# Mutations in an Antibody Fv against the Nickel Uptake Substrate-Specific Transmembrane Region from Grimontia

The target was the nickel uptake substrate-specific transmembrane region from Grimontia, and the sequence used may be one domain of it.

Target sequence: MKKTLATALLMLAASPVFAANTDITVVPVPGGAFVTVTQDGQPLEGTEVVTKPEIFGAKVTDDQGRAFFSASPQITQRVEFSVTDTDGHKVSQTRTIERRE

Starting antibody Fv, the first baseline: VH: EVQLVQSGAEVKKPGESLKISCKGSGYTFTSYLIGWVRQMPGKGLEWMGIINPDSSNTRYSPSFQGQVTISADKSISTAYLQWSSLKASDTAMYYCARALKRRSANAFDIWGQGTMVTVSS VL: DIQMTQSPSTLSASVGDRVTITCRASQSIGKFLAWYQQRPGKAPKLLIYKASTLQSGVPSRFSGSGSGTEFTLTISSLQPDDFATYYCQHYVQGSTTLTFGQGTKVEIK

Backbone model:
């Protein structure tokens, strides 16, 4: 009755370094946001950051993994910021972006 | 020496299946994406799709979605391009190429020598 | 989808000429553009990546510039080995396509 735990521990010992750990950080400002994307703690450059709703557009991250969105939305609204890594994993963060008066 | 070596030229008839290969050597195969590029006779380069060999995650150009299958076997450092039923319009040169996948978008820095596929009655 | 448009499609030049090839992207790709050279009967070869960085082993007469949507490949003094077709390509991660430009053939005048 103890085979299951030993098997699970052996499988965990083989955990790969290829388990990419992609993170997105969105800091809202009036009418926009600063976005930072990292993978395994390092900047993820040349990656398209897309938004939903699409009116905020898409931006490509720079050498420091950063993109800046500046729009003049007509209403305060929630905006999803996302990237898709090379493994097909979508990583996103949704923030409220205030209308700039 | 870093190389991508492709399987040899193929002469096929319409309706036949085909699987061509691209073997990487001299580098860590799973650290790179493998892309496939078509070049029809006298024409330019067309991106067909790309695979992450480690996860098997695959992305296709809309023009090629459903027309070909891209796959990889990382245990033998090999990527594949496959047709279930060839058409005469598939006559072309097919290249594989690698791009580094980690922390940065990267260009195709190493290319295979190409595989000529001829499909005729 | 991000479309890439090259100009000119064909260019006639002499050894020693300065050659300029332009690539336009349909939306901003930052600096994530590559230039490739393809000689007749050969596989493509990477010349320039990140818009302006020379690949190792590429002669210094090749240079690239631009960011965003407009990019230029320049050959400062054309050599016999440079008569070839040149392609631009964006390689933005997460894009639905990794599109090539249609190519620019550089021919002897």
């Amino acid at each position: 009755m103890k085979k299951t735990l030993a098997t699970a521990l052996l499988m965990l010992a083989a955990s790969p370094v290829f388990a990419a750990n992609t993170d997105i950080t969105v800091v809202p400002v009036p009418g926009g946001a600063f976005v930072t994307v990292t993978q395994d703690g390092q900047p993820l450059e040349g990656t398209e950051v897309v938004t939903k709703p699409e009116i905020f557009g898409a931006k490509v991250t720079d050498d420091q993994g950063r993109a800046f969105f500046s729009a003049s939305p007509q209403i305060t609204q929630r905006v999803e910021f996302s990237v898709t890594d090379t493994d097909g994993h979508k990583v996103s963060q949704t923030r409220t972006i205030e209308r700039r008066e | 020496e870093v190389q991508l070596v492709q399987s040899g030229a193929e002469v096929k008839k319409p309706g036949e299946s085909l699987k061509i290969s691209c073997k990487g050597s001299g580098y860590t195969f799973t650290s790179y994406l493998i892309g496939w590029v078509r070049q029809m006779p006298g024409k330019g380069l067309e991106w067909m799709g790309i695979i992450n060999p480690d996860s098997s995650n695959t992305r296709y150009s809309p023009s090629f979605q459903g027309q070909v299958t891209i796959s990889a076997d990382k245990s033998i450092s090999t990527a594949y391009l496959q047709w279930s039923s060839l058409k005469a319009s598939d006559t072309a040169m097919y290249y594989c190429a690698r791009a580094l996948k980690r922390r940065s978008a990267n260009a195709f820095d190493i290319w295979g020598q190409g595989t000529m596929v001829t499909v005729s009655s | 989808d991000i479309q890439m448009t090259q100009s000119p499609s064909t260019l006639s030049a002499s050894v020693g000429d300065r050659v300029t090839i332009t690539c336009r992207a349909s939306q901003s790709i930052g600096k994530f553009l590559a230039w490739y050279q393809q000689r007749p009967g050969k596989a493509p070869k990477l010349l320039i990546y990140k818009a302006s960085t020379l690949q190792s082993g590429v002669p210094s007469r090749f240079s690239g510039s631009g960011s965003g949507t407009e990019f230029t490949l320049t050959i400062s003094s054309l050599q016999p080995d440079d008569f070839a077709t040149y392609y631009c390509q964006h390689y933005v991660q997460g894009s639905t396509t990794l599109t090539f430009g249609q190519g620019t053939k550089v021919e002897i005048k």

All structures and binding outcomes reported here were computed by a model; none was measured. Residues are numbered sequentially along each chain.

## VH A105P

The first mutation replaced A105, in CDR-H3, with proline. In the baseline, this small residue paired backbone to backbone with target E45 and packed against target G46.

The design ranked better than the baseline and replaced it. P105 kept its packing on G46 but lost the backbone hydrogen bond to E45. Elsewhere, VH R103 gained packing on target L44, and VL K31 gained a salt bridge with E45. Proline is more rigid than alanine, so a steadier loop may have made up for the lost hydrogen bond, although the contacts alone do not show this.

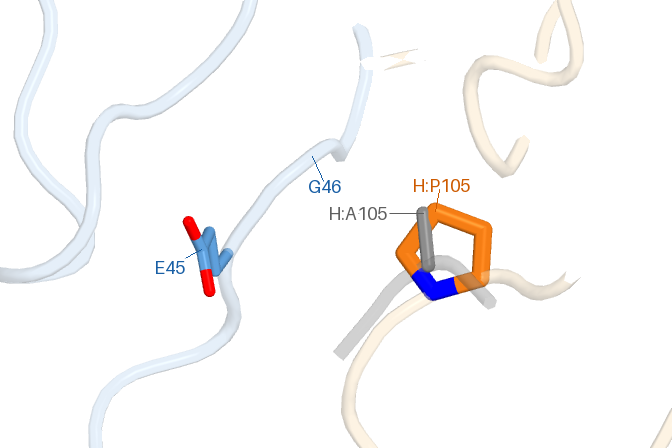
VH A105P in close-up, with the old side chain in gray, the new one in orange and target residues E45 and G46 in blue. Throughout, dashed lines are the polar contacts of just the one model drawn; the text follows the consensus of the predictions, so the two can differ.

## VH R103L and VL V92N

Two mutations were made together, one in each chain. R103, in CDR-H3, packed on target Q42 and L44, and became leucine. V92, in CDR-L3, packed on target E48 and V60, and became asparagine.

Predicted affinity was far lower, and the baseline stayed as it was. The model gave no reliable placement for either new residue, so no replacement contacts can be described. V92N put a polar side chain where a hydrophobic one had met V60, a plausible source of loss, but the two mutations cannot be separated here.

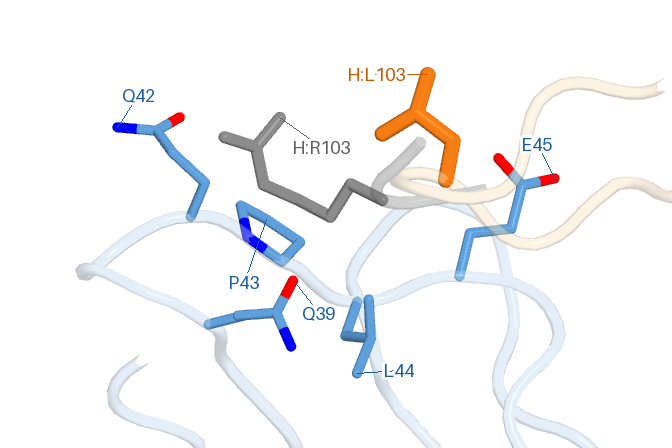
VH R103L in close-up, with target residues Q39, Q42, P43, L44 and E45.

## VL S28V

S28 lies in CDR-L1, at the margin of the interface, where it made only slight contact with target V60. Valine replaced its small polar side chain with a hydrophobic one.

The design ranked level with the baseline, which was kept. V28 touched V60 as lightly as serine had, while the salt bridge between VL K31 and target E45 disappeared. The near-neutral result probably reflects how little position 28 contributed in either form.

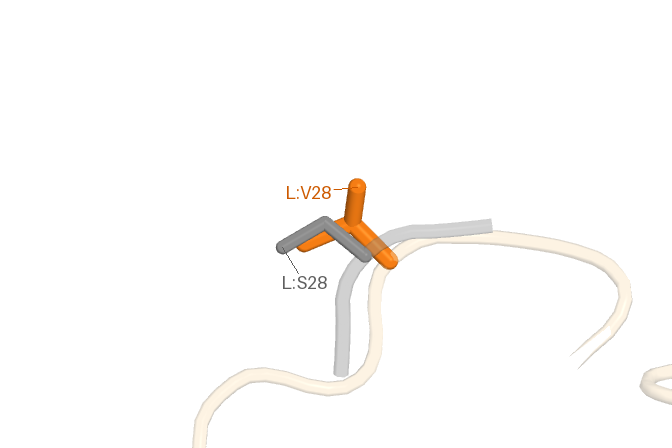
VL S28V in close-up; no target residue lies close enough to be drawn.

## VH R103P and VH S104L

This design changed two neighbors in CDR-H3. R103, which packed on target Q42 and L44, became proline. S104, which had only marginal contact with target E45, became leucine.

The pair was predicted to destabilize the complex strongly, and the baseline was retained. Neither new side chain could be placed with confidence. R103P removed a long, positively charged side chain and S104L added hydrophobic bulk near an acidic residue; either change could have contributed, and the design does not show which mattered more.

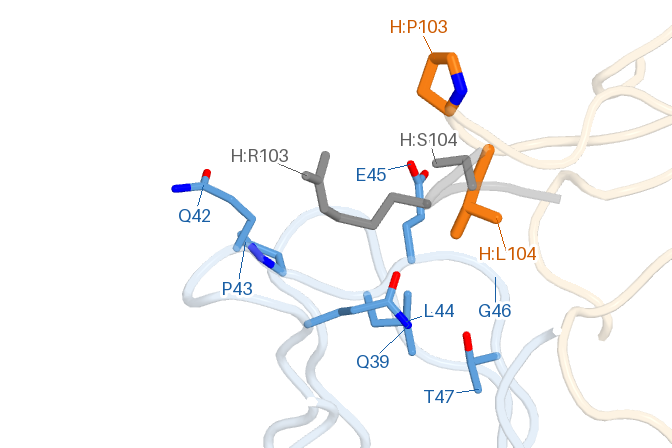
VH R103P and S104L, laid onto the pose of the earlier design, with target residues Q39, Q42, P43, L44, E45, G46 and T47.

## VL F32Y and VL T97P

F32, in CDR-L1, packed on target E45, G46 and V60, and was changed to tyrosine. In the same design T97, in CDR-L3, became proline; the threonine had no steady contact with the target.

Together the mutations ranked better, and the design became the new baseline. Y32 preserved all of the packing made by F32 and added a hydrogen bond to E45. P97 still had no steady contact of its own, but nearby S95 and the backbone of T96 gained hydrogen bonds to target E48, and T96 also packed there. Against these gains, VL Q27 lost its hydrogen bond to E48 and K31 its salt bridge with E45. Tyrosine's combination of an aromatic ring and a polar group probably suited this site, though T97P may have shared in the gain.

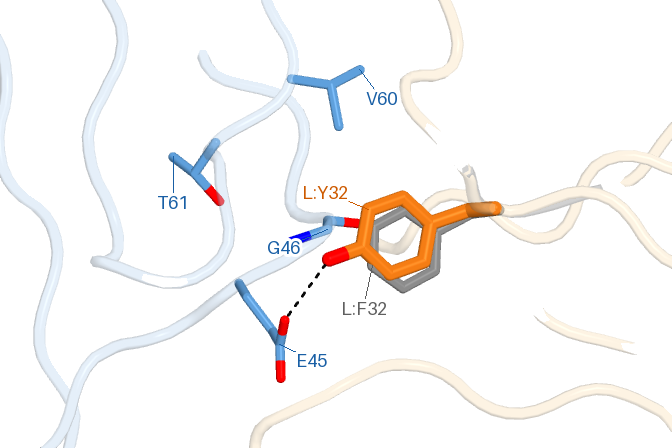
VL F32Y in close-up, with target residues E45, G46, V60 and T61.

## VH R102N and VL Y32R

R102, in CDR-H3, had no steady target contact in this baseline and was changed to asparagine. The other mutation returned to VL position 32, replacing the tyrosine that packed on E45, G46 and V60 and hydrogen-bonded to E45 with arginine.

The design ranked worse, so the baseline was not updated. R32 formed a salt bridge with E45 and a hydrogen bond to its backbone, but packed only on G46. N102 brushed against target Q39 and T86. VH K101 gained a salt bridge with D87, while R103, S104 and P105 lost their packing on Q42, E45 and G46 respectively. The added charge pairing apparently did not offset the lost aromatic packing and the loosened CDR-H3, although the share due to R102N is unknown.

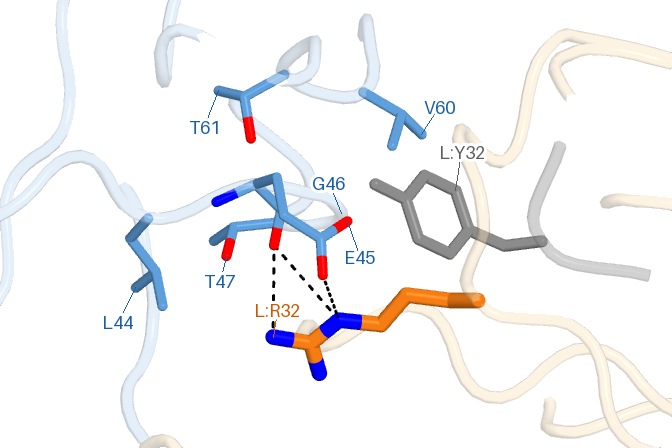
VL Y32R in close-up, with target residues L44, E45, G46, T47, V60 and T61.

## VL G30L and VL Y91T

Neither of the residues changed here had a steady contact with the target. G30, in CDR-L1, became leucine, and Y91, in CDR-L3, became threonine.

Predicted affinity was higher, and the design was carried forward as the baseline. L30 packed on target V60 and D62, whereas T91 only grazed G46. In VH, N57 gained a hydrogen bond to the backbone of T86, S55 packed on D87, and the backbone of K101 bonded to T86. Some contacts were lost, including the packing of VH P105 on G46. The new hydrophobic contact between L30 and V60 offers a likely reason for the gain, but Y91T was not tested separately.

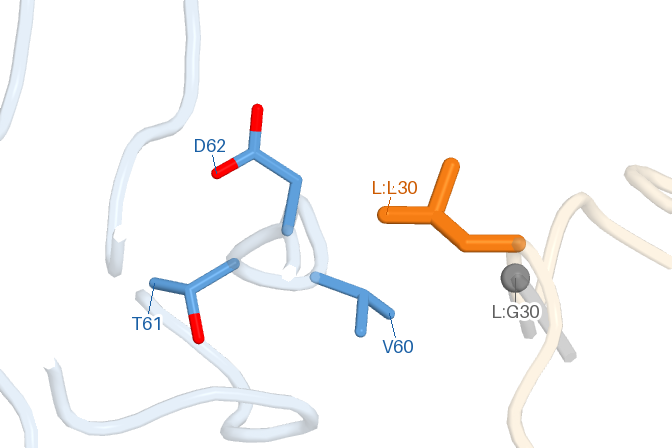
VL G30L in close-up, with target residues V60, T61 and D62.

## VH S104E and VL L30I

S104, in CDR-H3, now had no steady target contact and was changed to glutamate. L30, which packed on V60 and D62, became isoleucine, a side chain of similar size but different shape.

The design ranked lower, leaving the baseline in place. I30 kept both of leucine's contacts. E104, by contrast, sat near target E45, which is also negatively charged. VH R102 lost its packing on A20, and the backbone of R103 lost its hydrogen bond to Q39. Charge repulsion at E45 is the likelier explanation, but a contribution from L30I cannot be excluded.

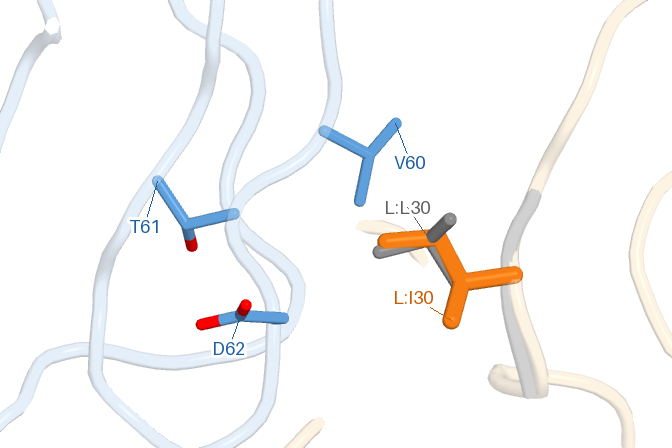
VL L30I in close-up, with target residues V60, T61 and D62.

## VL Q93R

This design carried a single mutation at the center of CDR-L3. Q93 paired backbone to backbone with target G46 and E48, hydrogen-bonded through its side chain to the backbone of T84, and packed on T86.

With arginine in its place, the complex was predicted to be destabilized, and the baseline remained. R93 kept the backbone pairing and gathered new contacts with L44, E45 and T47, but its bond to T84 was gone. Across the interface, VH S55 lost its packing on D87, and N57 lost both its hydrogen bond to T86 and its packing on G88. The larger, charged side chain may have gained local contacts at the expense of the VH side.

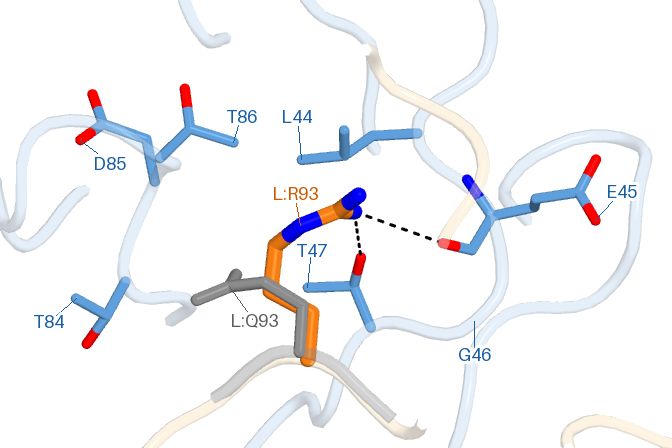
VL Q93R in close-up, with target residues L44, E45, G46, T47, T84, D85 and T86.

## VL S28R

Position 28 of CDR-L1 was revisited, this time alone and with a long, positively charged side chain. S28 still made only slight contact with V60.

The design ranked worse, and S28 was kept. R28 touched V60 no more firmly than serine had and formed no salt bridge. VL Q93 and S95 gained packing on T47 and E48, but VH L33 and S55 lost their packing on T86 and D87, and N57 lost its hydrogen bond to T86. The mutated residue's own contacts do not explain the result; the weakened VH contacts are the only visible clue.

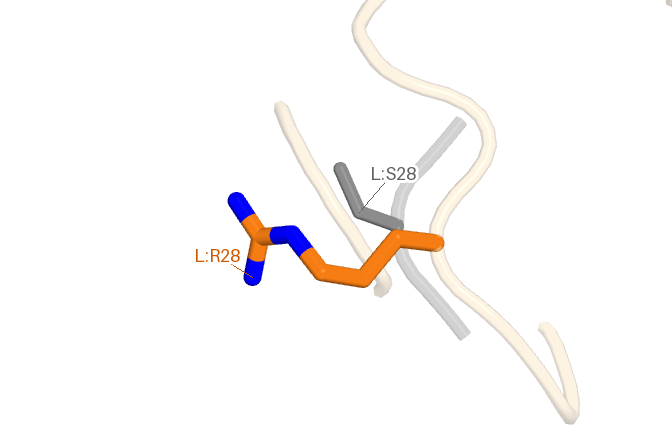
VL S28R in close-up; no target residue lies close enough to be drawn.

## VH S55D and VL L30I

S55, in CDR-H2, packed on target D87 and was changed to aspartate. L30, packed on V60 and D62, again became isoleucine.

Predicted affinity was far lower, and the baseline stood. I30 once more held leucine's contacts. D55 made only light contact with D87 and H89, and VH L33, N52 and N57 all lost contacts with T86. Placing a second negative charge beside D87 is the probable main fault, though the mutations were not tested apart.

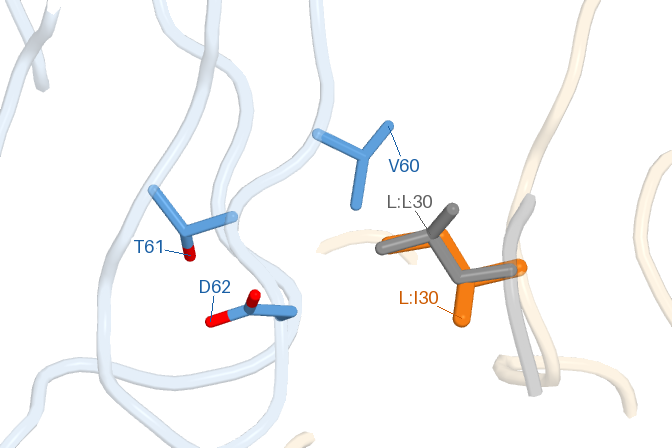
VL L30I in close-up, with target residues V60, T61 and D62.

## VL Y32T

Y32 was replaced alone, by threonine. In the baseline it packed on E45, G46 and V60, and hydrogen-bonded to E45 and to the backbone of D63.

The design ranked worse than the baseline, which kept its tyrosine. T32 packed only on G46. The salt bridges from VH R102 to D87 and from VL K31 to D63 were also lost, as was the backbone hydrogen bond from VH R103 to Q39. Threonine is polar but small and lacks an aromatic ring, so it probably could not replace tyrosine's broad packing.

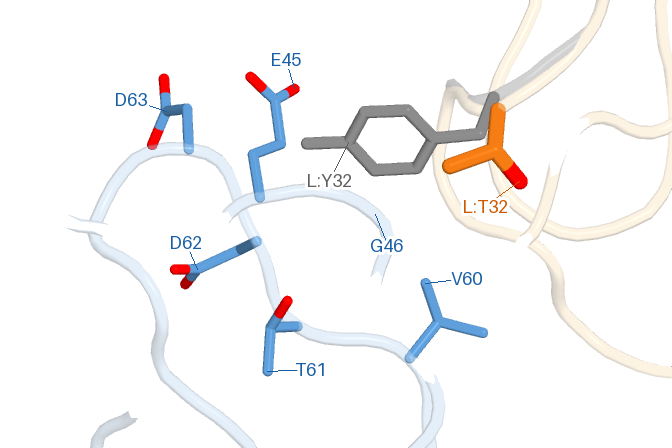
VL Y32T in close-up, with target residues E45, G46, V60, T61, D62 and D63.

## VH R103L and VL L30F

R103L was tried again, now with L30F. R103 packed on Q42 and hydrogen-bonded to Q39 through its backbone; L30 packed on V60 and D62.

The complex was predicted to be strongly destabilized, and neither mutation was kept. L103 had only faint contact with P43 and E45, and F30 packed on D62 but no longer on V60. VH K101 lost its backbone bond to T86, and R102 lost its contacts with A20 and D87, while S55 gained a hydrogen bond to D87. Leucine lacks arginine's length and charge, which may explain its poor hold at 103, but L30F could also have contributed.

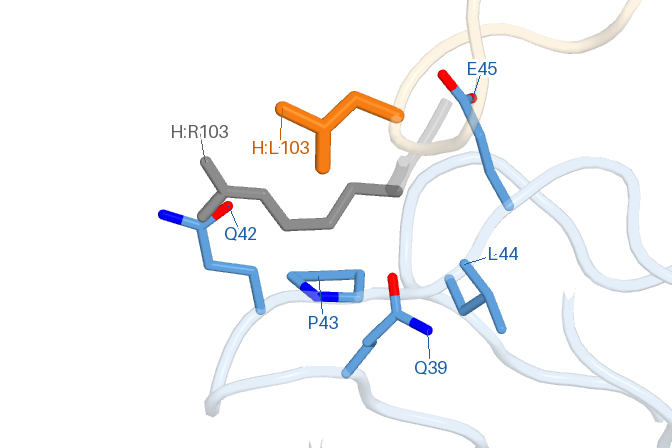
VH R103L in close-up, with target residues Q39, Q42, P43, L44 and E45.

## VH N57V and VL S95L

Both mutations exchanged a polar residue for a hydrophobic one. N57, in CDR-H2, hydrogen-bonded to the backbone of T86 and packed on D87 and G88. S95, in CDR-L3, hydrogen-bonded to E48 through both side chain and backbone.

The design ranked far lower, and the baseline was unchanged. V57 packed only on D87, and L95 packed on E48 without either hydrogen bond. VH R102 moved from A20 and D87 to Q39 and D40. Losing polar side chains that had satisfied polar partners is a reasonable explanation, with the two contributions unresolved.

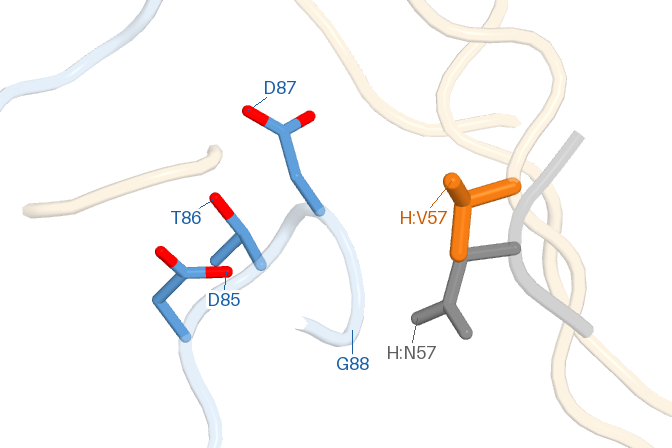
VH N57V in close-up, with target residues D85, T86, D87 and G88.

## VH N57L and VL K31M

N57 was changed again, to leucine, along with K31 of CDR-L1, whose salt bridge with target D63 was removed by the change to methionine.

The design ranked worse, and the baseline was retained. L57, like V57, packed on D87 but lost the hydrogen bond to T86 and the packing on G88. M31 only skimmed D63. VH S55, R102 and R103 also lost contacts. Both mutations removed a polar or charged interaction, and either loss could have lowered the ranking.

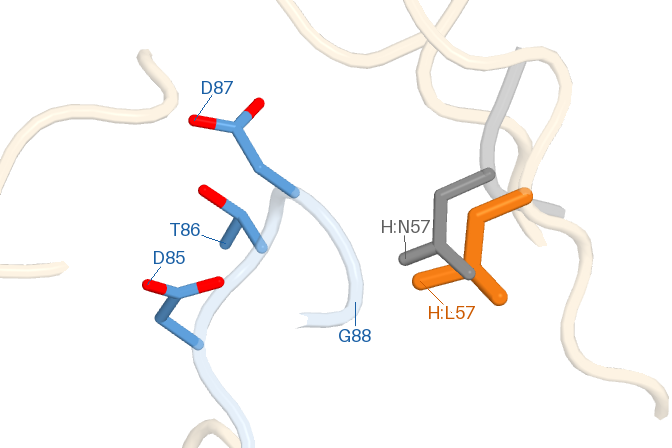
VH N57L in close-up, with target residues D85, T86, D87 and G88.

## The Best Design

The overall best was the design that introduced VL G30L and Y91T, which also carried VH A105P and VL F32Y and T97P. It ranked far better than the starting Fv.

Final design: VH: EVQLVQSGAEVKKPGESLKISCKGSGYTFTSYLIGWVRQMPGKGLEWMGIINPDSSNTRYSPSFQGQVTISADKSISTAYLQWSSLKASDTAMYYCARALKRRSPNAFDIWGQGTMVTVSS VL: DIQMTQSPSTLSASVGDRVTITCRASQSILKYLAWYQQRPGKAPKLLIYKASTLQSGVPSRFSGSGSGTEFTLTISSLQPDDFATYYCQHTVQGSTPLTFGQGTKVEIK

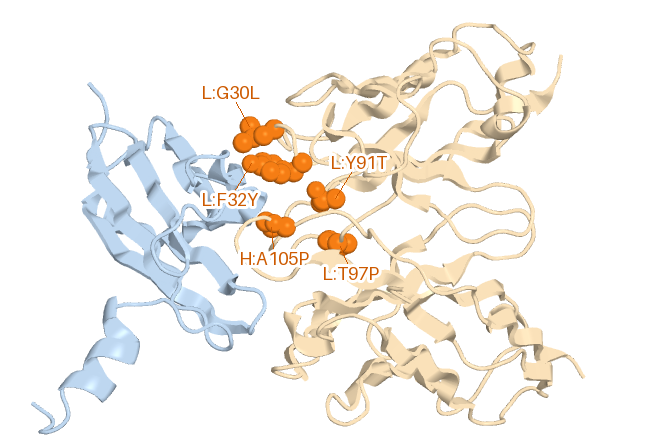
The whole final complex, with the target in pale blue, the binder in pale orange and the side chains that differ from the start as orange spheres.

## What This Target Wants from a Binder

The predictions favored a polar CDR-H2, with N52, S55 and N57 meeting target T86, D87 and G88. Hydrophobic replacements at 57 and an acid at 55 appeared only in designs that ranked lower, always beside a second mutation. In CDR-H3, arginine was favored at 103: leucine and proline there accompanied large losses, again in pairs. Proline at 105 was supported by a single-mutation design. An acid at 104, near E45, is best avoided.

In VL, tyrosine at 32 had the clearest case. It combined packing on E45, G46 and V60 with hydrogen bonds, and threonine alone ranked worse. Leucine at 30 added packing on V60 and D62; isoleucine kept those contacts, so its true cost is uncertain. Glutamine was favored over arginine at 93, and serine at 95 offered hydrogen bonds to E48. K31 and K50 paired with D63 and E45, although K31 was tested only in combination and K50 not at all.

The site is rich in acidic residues, yet added positive charge was no general remedy: arginine ranked worse at VL 28 and 93 when tested alone, and at 32 in a pair. The predictions favor basic residues where they meet an acidic partner without displacing packing or disturbing the opposite chain.